# Minibinder variants against a legume non-specific lipid-transfer protein

Target, a non-specific lipid-transfer protein: MAVTKLALVGSMMACMMITCSYGESTLTCEQVTVWLLPCIPYGIFGGNVSSLCCQGVYSLNAAYKNGDDRRGACQCIKDRAALIPGIDYNYVNEVPEKCGTKCPFKVYPSTNCSAVN

Starting minibinder, 92 residues: NLKKRKKFLIKKIEELLKKDPKLKEKLGFYVEEIAEDEDFSEDDIEILSMIYYFLILRKRLKNEISEEEREENIELFMKELKKAFEKRKKKQ

Backbone model:
């Protein structure tokens, strides 16, 4: 009797802790990357921002639920842009405005993404 | 100029796909359909660039992410590629 009640309470507490951990963002870096792939040519060469690029930006912006999502996306874009030869961070940062959206954050190699709101 | 950019991208994509037969099976239809289309459009270049940079990042992240993540990334990419290809067909 008492052992069973203590086990149930312990199990409920562990379940609540697991549930709180699962309250984190579901926006993955791979989803961010796949949505923004069409933007890479603009990030290197400038010129015109493609329709596919802007659709990816809209999809990303629609997926943001909280500041953790924005901080995660910032870090992802920073890390993935570093893997693209010839990337120009000024072009990268022009994309949101060129797509007619508000620019939520700027990404440079020096950016502290943890500080993004 | 679109002809040269299209040929360049197709050549690069095919070189990358030779090393990944599973992806070649999944992506081959999309690349061949654009390659066989004699009409050269900016939409063709955009789709080919999307494929090319997916393959480039996949190569450069090979040792940074798990095999499970690599498979999930293929599924995410195929979903977005299909959307882009459907939009292309509606314009034609």
């Amino acid at each position: 009797m008492a052992v069973t009640k203590l086990a149930l309470v312990g199990s409920m507490m562990a379940c609540m802790m697991i549930t709180c951990s699962y309250g984190e963002s579901t926006l993955t870096c791979e989803q961010v990357t796949v949505w923004l792939l069409p933007c890479i040519p603009y990030g290197i060469f400038g010129g015109n921002v493609s329709s596919l690029c802007c659709q990816g930006v809209y999809s990303l912006n629609a997926a943001y639920k909280n500041g953790d999502d924005r901080r995660g996306a910032c870090q992802c874009i920073k890390d993935r842009a570093a893997l693209i030869p010839g990337i120009d961070y000024n072009y990268v940062n022009e994309v949101p405005e060129k797509c007619g959206t508000k620019c939520p954050f700027k990404v440079y190699p020096s950016t502290n993404c943890s500080a993004v709101n | 100029n679109l002809k040269k950019r299209k040929k360049f991208l197709i050549k690069k994509i095919e070189e990358l796909l030779k090393k990944d037969p599973k992806l070649k099976e999944k992506l081959g239809f999309y690349v061949e359909e654009i390659a066989e289309d004699e009409d050269f459009s900016e939409d063709d270049i955009e789709i080919l660039s999307m494929i090319y940079y997916f393959l480039i990042l996949r190569k450069r992240l090979k040792n940074e992410i798990s095999e499970e993540e690599r498979e999930e990334n293929i599924e995410l990419f195929m979903k977005e590629l299909k959307k882009a290809f459907e939009k292309r067909k509606k314009k034609q």

The site is mostly helical. Its nonpolar surface runs from target Val34, Trp35, Leu37 and Pro38 through Ile40, Pro41 and Ile44 to Leu83, Ile84 and Pro85, and its polar residues include Thr28, Glu30 and Ser50. The binder meets it with helices 3 and 4.

All structures and binding changes described here are computed, and none is measured experimentally. Each variant is made from and compared with the baseline, the best design up to that point.

## Helix 3 and its neighbours on helix 4

Variant p.Glu46Asp/p.Tyr53Ser/p.Glu72Arg scores far below the starting design. Binder Tyr53 spans target Ile40, Pro41, Ile44 and Ile84, whereas the small, polar serine reaches only Ile40. Binder Leu57 also loses target Ile84, and Arg60 loses its hydrogen bond to the target's Leu83 backbone. Asp46 stays against target Ser50, and a new salt bridge from Arg72 to target Glu30 evidently cannot offset the losses.

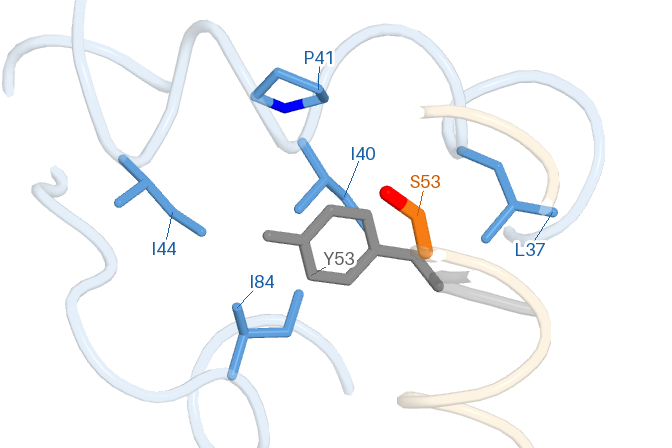
The p.Tyr53Ser swap, with the old side chain gray, the new one orange, and target Leu37, Ile40, Pro41, Ile44 and Ile84 blue. Dashes in these pictures mark polar contacts in a single prediction; the text follows the consensus of the predictions, so the two can differ.

With p.Glu46Lys/p.Phe54Leu, predicted affinity decreases sharply. The binder sits differently: position 46, now positive, leaves target Ser50 for Ile44 and Phe45, while Leu54 fails to keep the ring's contact with target Leu37. Either swap could drive the move.

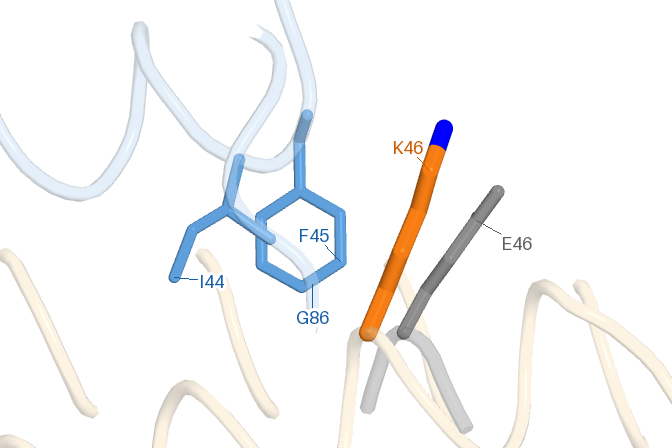
The p.Glu46Lys swap near target Ile44, Phe45 and Gly86, with the old binder laid onto the new pose.

The pair p.Arg60Phe/p.Leu76Pro is predicted to be very harmful. In the baseline, Arg60 bonds to the target's Leu83 backbone and Leu76 rests on target Glu30 and Gln31. The variant cannot be placed reliably, so any reason is an inference: phenylalanine's ring cannot supply that hydrogen bond, and proline probably disrupts helix 4.

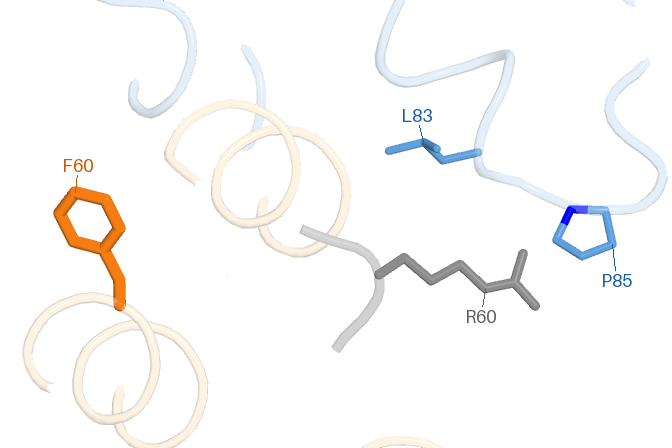
The p.Arg60Phe swap near target Leu83 and Pro85, with the variant laid onto the baseline pose.

Variant p.Glu46Asp/p.Tyr53Ser underperforms heavily in silico. Asp46 keeps target Ser50, but Ser53 reaches only target Leu37 and Ile40, and Leu57 again parts from target Ile84. The drop therefore does not need the Arg72 swap, and the missing aromatic ring is the likelier cause.

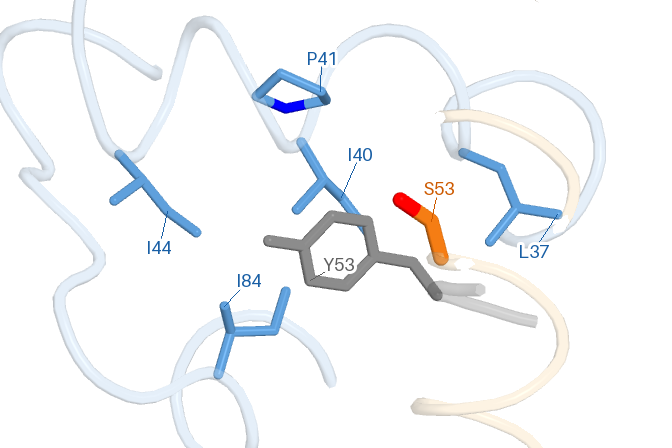
The p.Tyr53Ser swap among target Leu37, Ile40, Pro41, Ile44 and Ile84.

With p.Glu46Asp/p.Ser49Asn/p.Ile56Phe, predicted affinity increases, and all three swaps enter the baseline. Phe56 lies against target Ile84 and Pro85, where isoleucine had no lasting contact, and Asn49 meets target Pro41, which serine only grazed. This added coverage plausibly outweighs the costs: Asp46 merely brushes target Ser50 and Leu52, Tyr53 loses target Ile44, and Arg60 gives up its hydrogen bond and its contact with target Pro85. No swap is isolated, but the tolerance of Asp46 here further implicates Ser53 in the earlier drops.

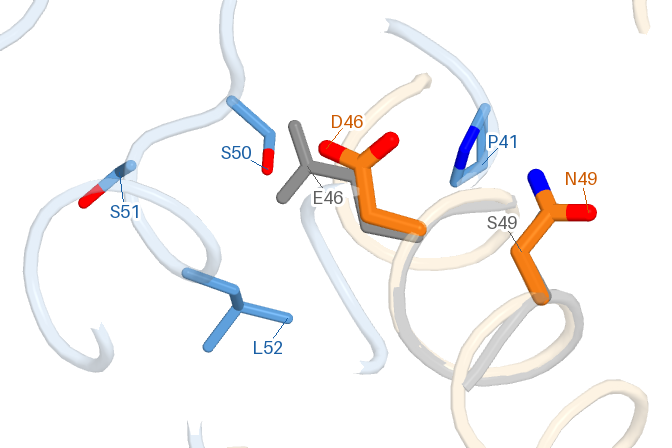
The p.Glu46Asp/p.Ser49Asn swaps beside target Pro41, Ser50, Ser51 and Leu52.

## The nonpolar middle of the interface

Variant p.Phe54Ile/p.Leu57Phe/p.Arg60Leu scores far below the new baseline. It has no dependable bound structure to explain the result. Removing the ring over target Leu37 may leave a gap, while adding one against target Leu83 and Ile84 may crowd them.

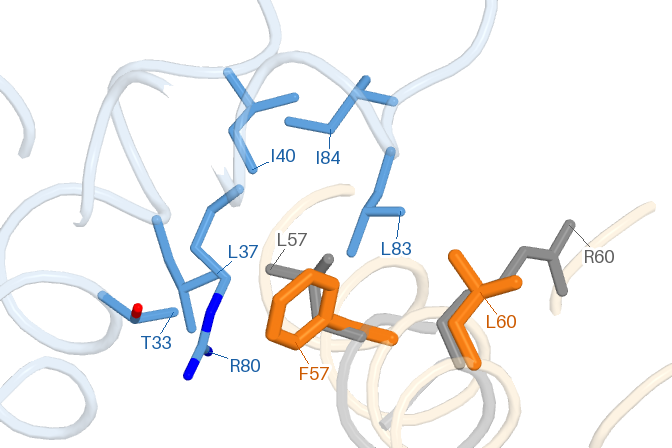
The p.Leu57Phe/p.Arg60Leu swaps facing target Leu37, Arg80, Leu83 and Ile84.

For p.Tyr53Met/p.Leu76Gln, predicted affinity decreases steeply. The binder's placement becomes uncertain. Flexible methionine may be a poor substitute for a flat ring on target Ile40 and Ile84, and glutamine puts a polar group where leucine lay against target Glu30 and Gln31.

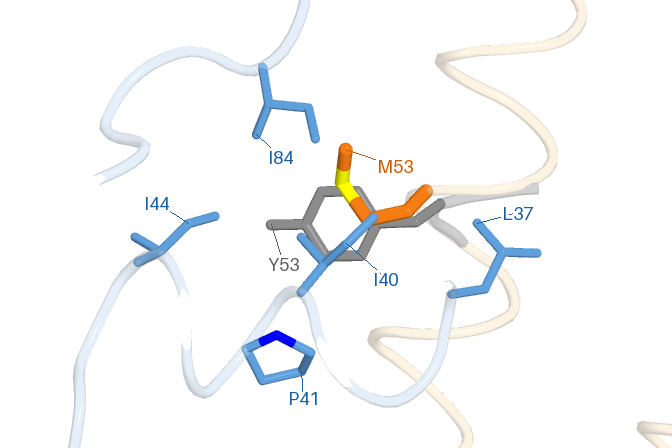
The p.Tyr53Met swap with target Leu37, Ile40, Pro41, Ile44 and Ile84.

The combination p.Leu57Ile/p.Ile65Gln/p.Phe77Arg is predicted to be severely harmful. No trustworthy pose emerges. Arg77 is a reasonable suspect, since it brings a charge where phenylalanine covered target Val34 and Leu37, whereas the binder's loop residue Ile65 only skimmed target Glu30. The effect of Ile57 cannot be separated here.

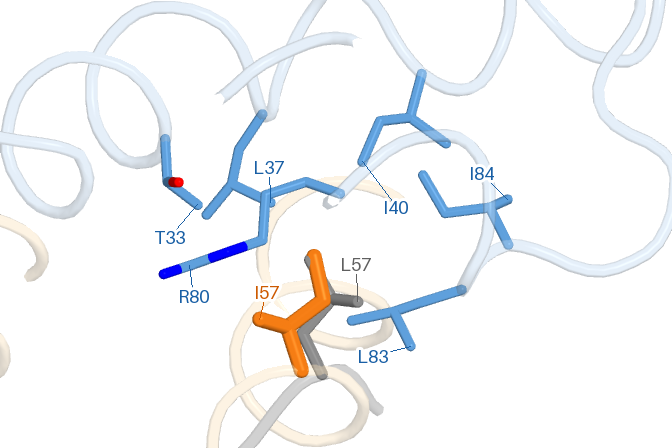
The p.Leu57Ile swap near target Thr33, Leu37, Leu83 and Ile84.

Variant p.Met50Val/p.Tyr53Thr/p.Leu61Glu underperforms by a wide margin in silico. Its contacts cannot be assigned, but all three original residues touch the target: Met50 at Pro38, Tyr53 at Ile40 and Ile84, and Leu61 at Arg80 and Leu83. Valine and threonine are shorter and less suited to helices, and glutamate is charged, so helix 3 probably loses much of its nonpolar face.

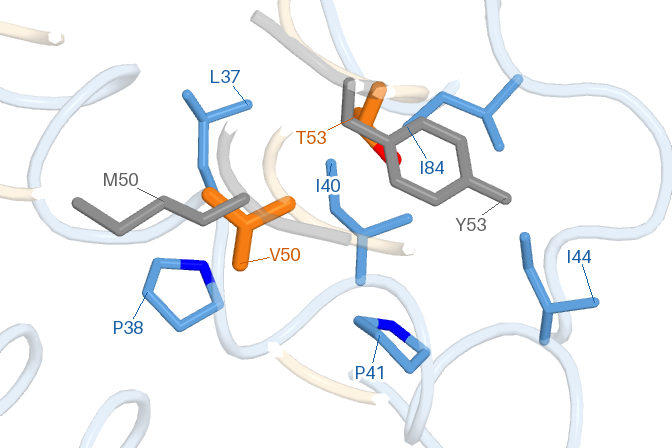
The p.Met50Val/p.Tyr53Thr swaps over target Leu37, Pro38, Ile40, Pro41, Ile44 and Ile84.

## Helix 4 and the target's Glu30 to Pro38 stretch

The pair p.Asn73Phe/p.Glu80Arg outperforms the baseline in silico, and both swaps are carried forward. Asn73 touched only target Glu30, while the larger Phe73 also covers Thr33 and Val34. Binder Arg80 keeps glutamate's packing against target Val34 and Trp35, adds Pro38, and donates hydrogen bonds to the backbones of Val34, Trp35 and Leu52. Elsewhere, Met50 gains target Leu37, Tyr53 regains target Ile44 and Glu72 bonds to target Thr28, though Phe77 and Ala84 lose target Val34 and Leu52, respectively. Either swap could account for the gain.

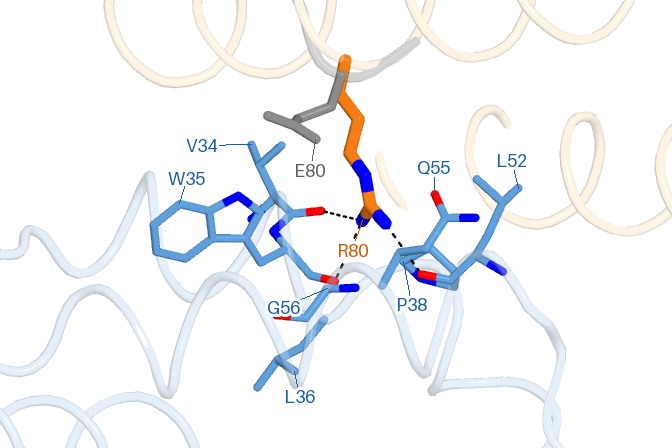
The p.Glu80Arg swap beside target Val34, Trp35, Pro38 and Leu52.

With p.Leu57Ile/p.Leu61Phe/p.Phe73Gly, predicted affinity decreases. Ile57 trades target Leu83 and Ile84 for Thr33, and Phe56 also loses target Ile84, while Phe61 keeps leucine's partners. Gly73 scarcely reaches the surface the ring covered, and its flexibility may weaken helix 4.

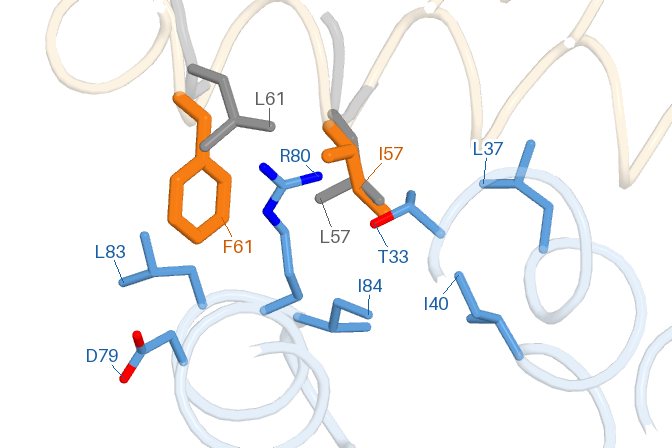
The p.Leu57Ile/p.Leu61Phe swaps with target Thr33, Arg80, Leu83 and Ile84.

Variant p.Met50Tyr/p.Arg80Met scores below the baseline. Tyr50 retains target Leu37 and Pro38 and adds a hydrogen bond to the Val34 backbone. Met80 stays on target Val34 and Trp35 but loses Pro38 and arginine's backbone bonds. The cost may come from having no polar group at binder position 80 or from extra bulk at 50.

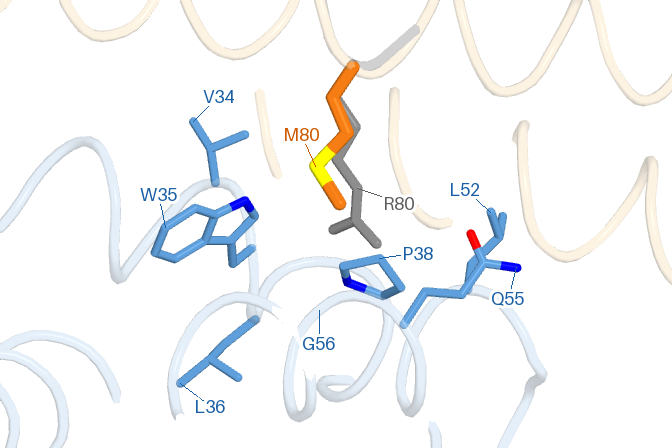
The p.Arg80Met swap near target Val34, Trp35, Pro38 and Leu52.

The combination p.Leu57Ile/p.Glu69Gln/p.Phe73Ala is predicted to be harmless but no real help, so it is not kept. Ile57 touches target Thr33 and this time holds Ile84, and Gln69 removes a negative charge beside target Glu30. Ala73 reaches only that glutamate, but Phe77 returns to target Val34. A ring at binder position 73 thus looks dispensable in this setting, perhaps because alanine supports the helix or because reduced repulsion compensates.

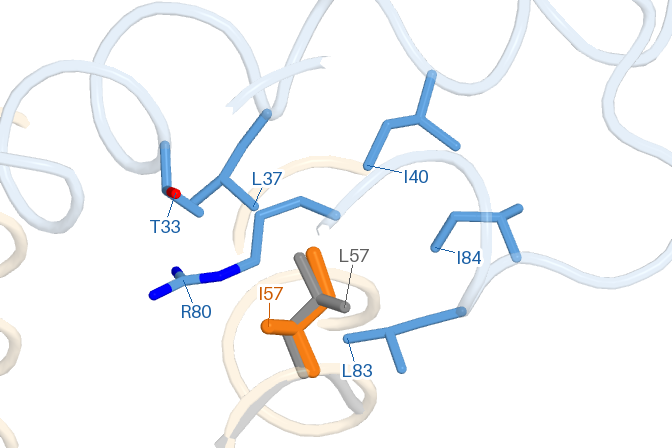
The p.Leu57Ile swap among target Thr33, Leu37, Leu83 and Ile84.

## Around target Leu83 and Leu37

Variant p.Phe56Tyr/p.Leu61Val/p.Glu72Lys scores about level with the baseline, which stays. Tyr56 preserves the ring's contacts with target Ile84 and Pro85 and bonds to the Leu83 backbone. The shorter Val61 keeps target Arg80 but loses Leu83. Lys72 has no settled partner, shedding both the bond to target Thr28 and the repulsion with Glu30. These effects may cancel, or each may be small.

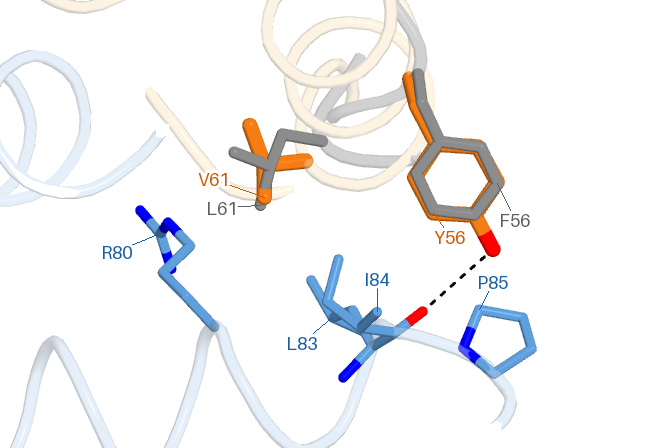
The p.Phe56Tyr/p.Leu61Val swaps beside target Arg80, Leu83, Ile84 and Pro85.

For p.Met50Gln/p.Phe54Glu/p.Leu57Tyr, predicted affinity decreases greatly. The complex is too uncertain to read contacts from. Polar and charged side chains are probably ill suited to target Leu37 and Pro38, and tyrosine may be too large for leucine's place against target Leu83 and Ile84.

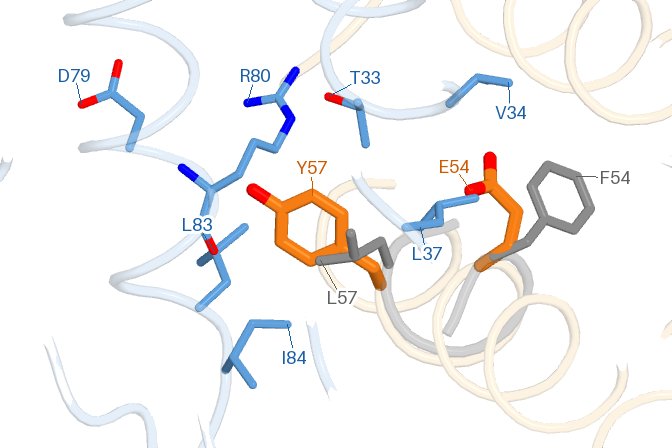
The p.Phe54Glu/p.Leu57Tyr swaps near target Val34, Leu37, Leu83 and Ile84, with the variant laid onto the baseline pose.

The pair p.Phe54Ile/p.Arg60Lys strongly underperforms in silico. Ile54 loses target Leu37. Arg60 bonds to the target's Leu83 backbone again in this baseline, but Lys60 only grazes target Leu52. The binder shifts, separating Asp46, Met50 and Tyr53 from target Ser50, Leu37 and Pro41, respectively. Preserving nonpolar character and charge is apparently not enough when shape changes.

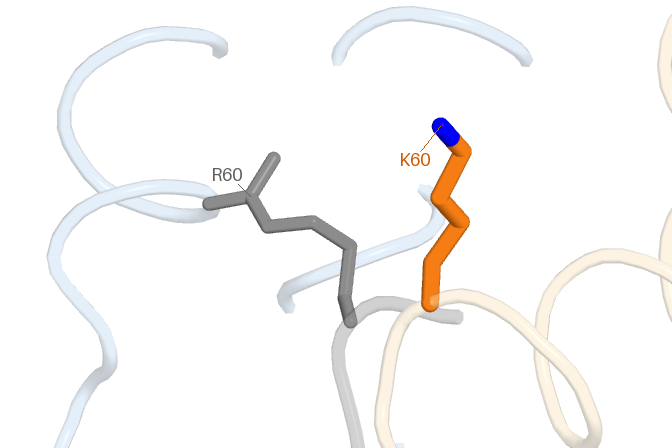
The p.Arg60Lys swap, with the old binder laid onto the new pose and no target residue near enough to draw.

With p.Phe54Tyr/p.Arg80Glu, predicted affinity is essentially unchanged, and neither swap is adopted. Tyr54 holds target Leu37 where leucine and isoleucine did not, suggesting that the ring matters. Glu80 lies against target Val34 and Trp35 and hydrogen-bonds to Trp35. Unless Tyr54 masks a loss, arginine's additional backbone bonds seem to contribute little.

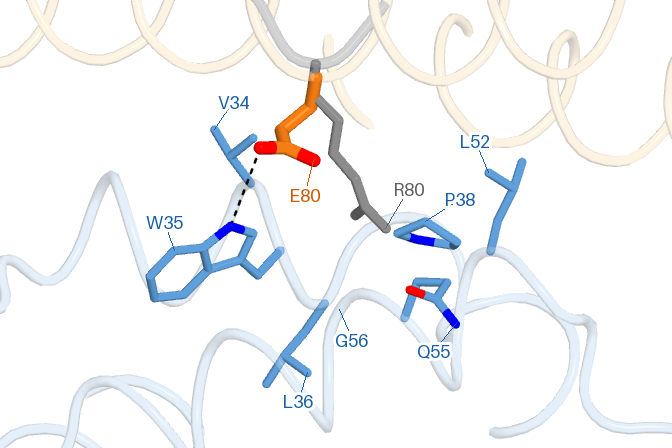
The p.Arg80Glu swap with target Val34, Trp35, Pro38 and Leu52.

## The whole interface

The best design overall carries p.Glu46Asp/p.Ser49Asn/p.Ile56Phe/p.Asn73Phe/p.Glu80Arg. It scores far above the start, and its interface is predicted with confidence.

Final sequence: NLKKRKKFLIKKIEELLKKDPKLKEKLGFYVEEIAEDEDFSEDDIDILNMIYYFLFLRKRLKNEISEEEREEFIELFMKRLKKAFEKRKKKQ

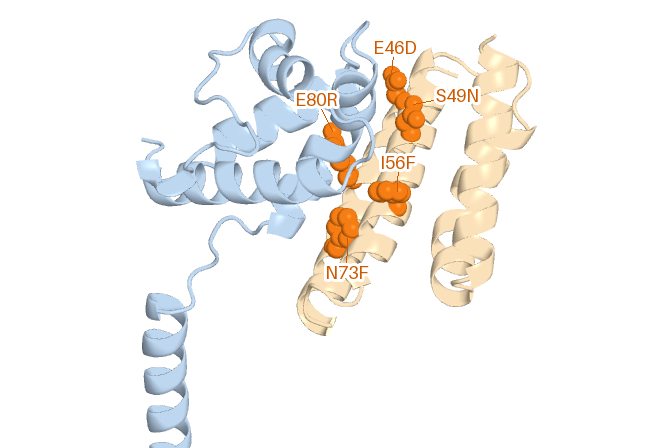
The final complex, with the target pale blue, the binder pale orange, and side chains that differ from the start as orange spheres.

The predictions favor a broad nonpolar face on binder helix 3. It has tyrosine at 53 over target Ile40, Pro41 and Ile44, and phenylalanine or tyrosine at both 54, on target Leu37, and 56, on target Ile84 and Pro85. Binder Met50 and aliphatic residues at 57 and 61 fill in around these rings, with Asn49 on target Pro41 and Arg60 at the target's Leu83 backbone.

On helix 4, they favor keeping Leu76 and Phe77, with a long, hydrogen-bonding side chain of either charge at 80 beside target Trp35. Binder Phe73 adds coverage, although alanine is tolerated in one combination, and positions 69 and 72 appear permissive.

The predictions argue against removing the rings at binder positions 53 or 54, adding one at 57, placing charges at 54, 61 or 77, and putting proline or glycine in helix 4. These swaps all come in combinations, so their individual effects remain inferences.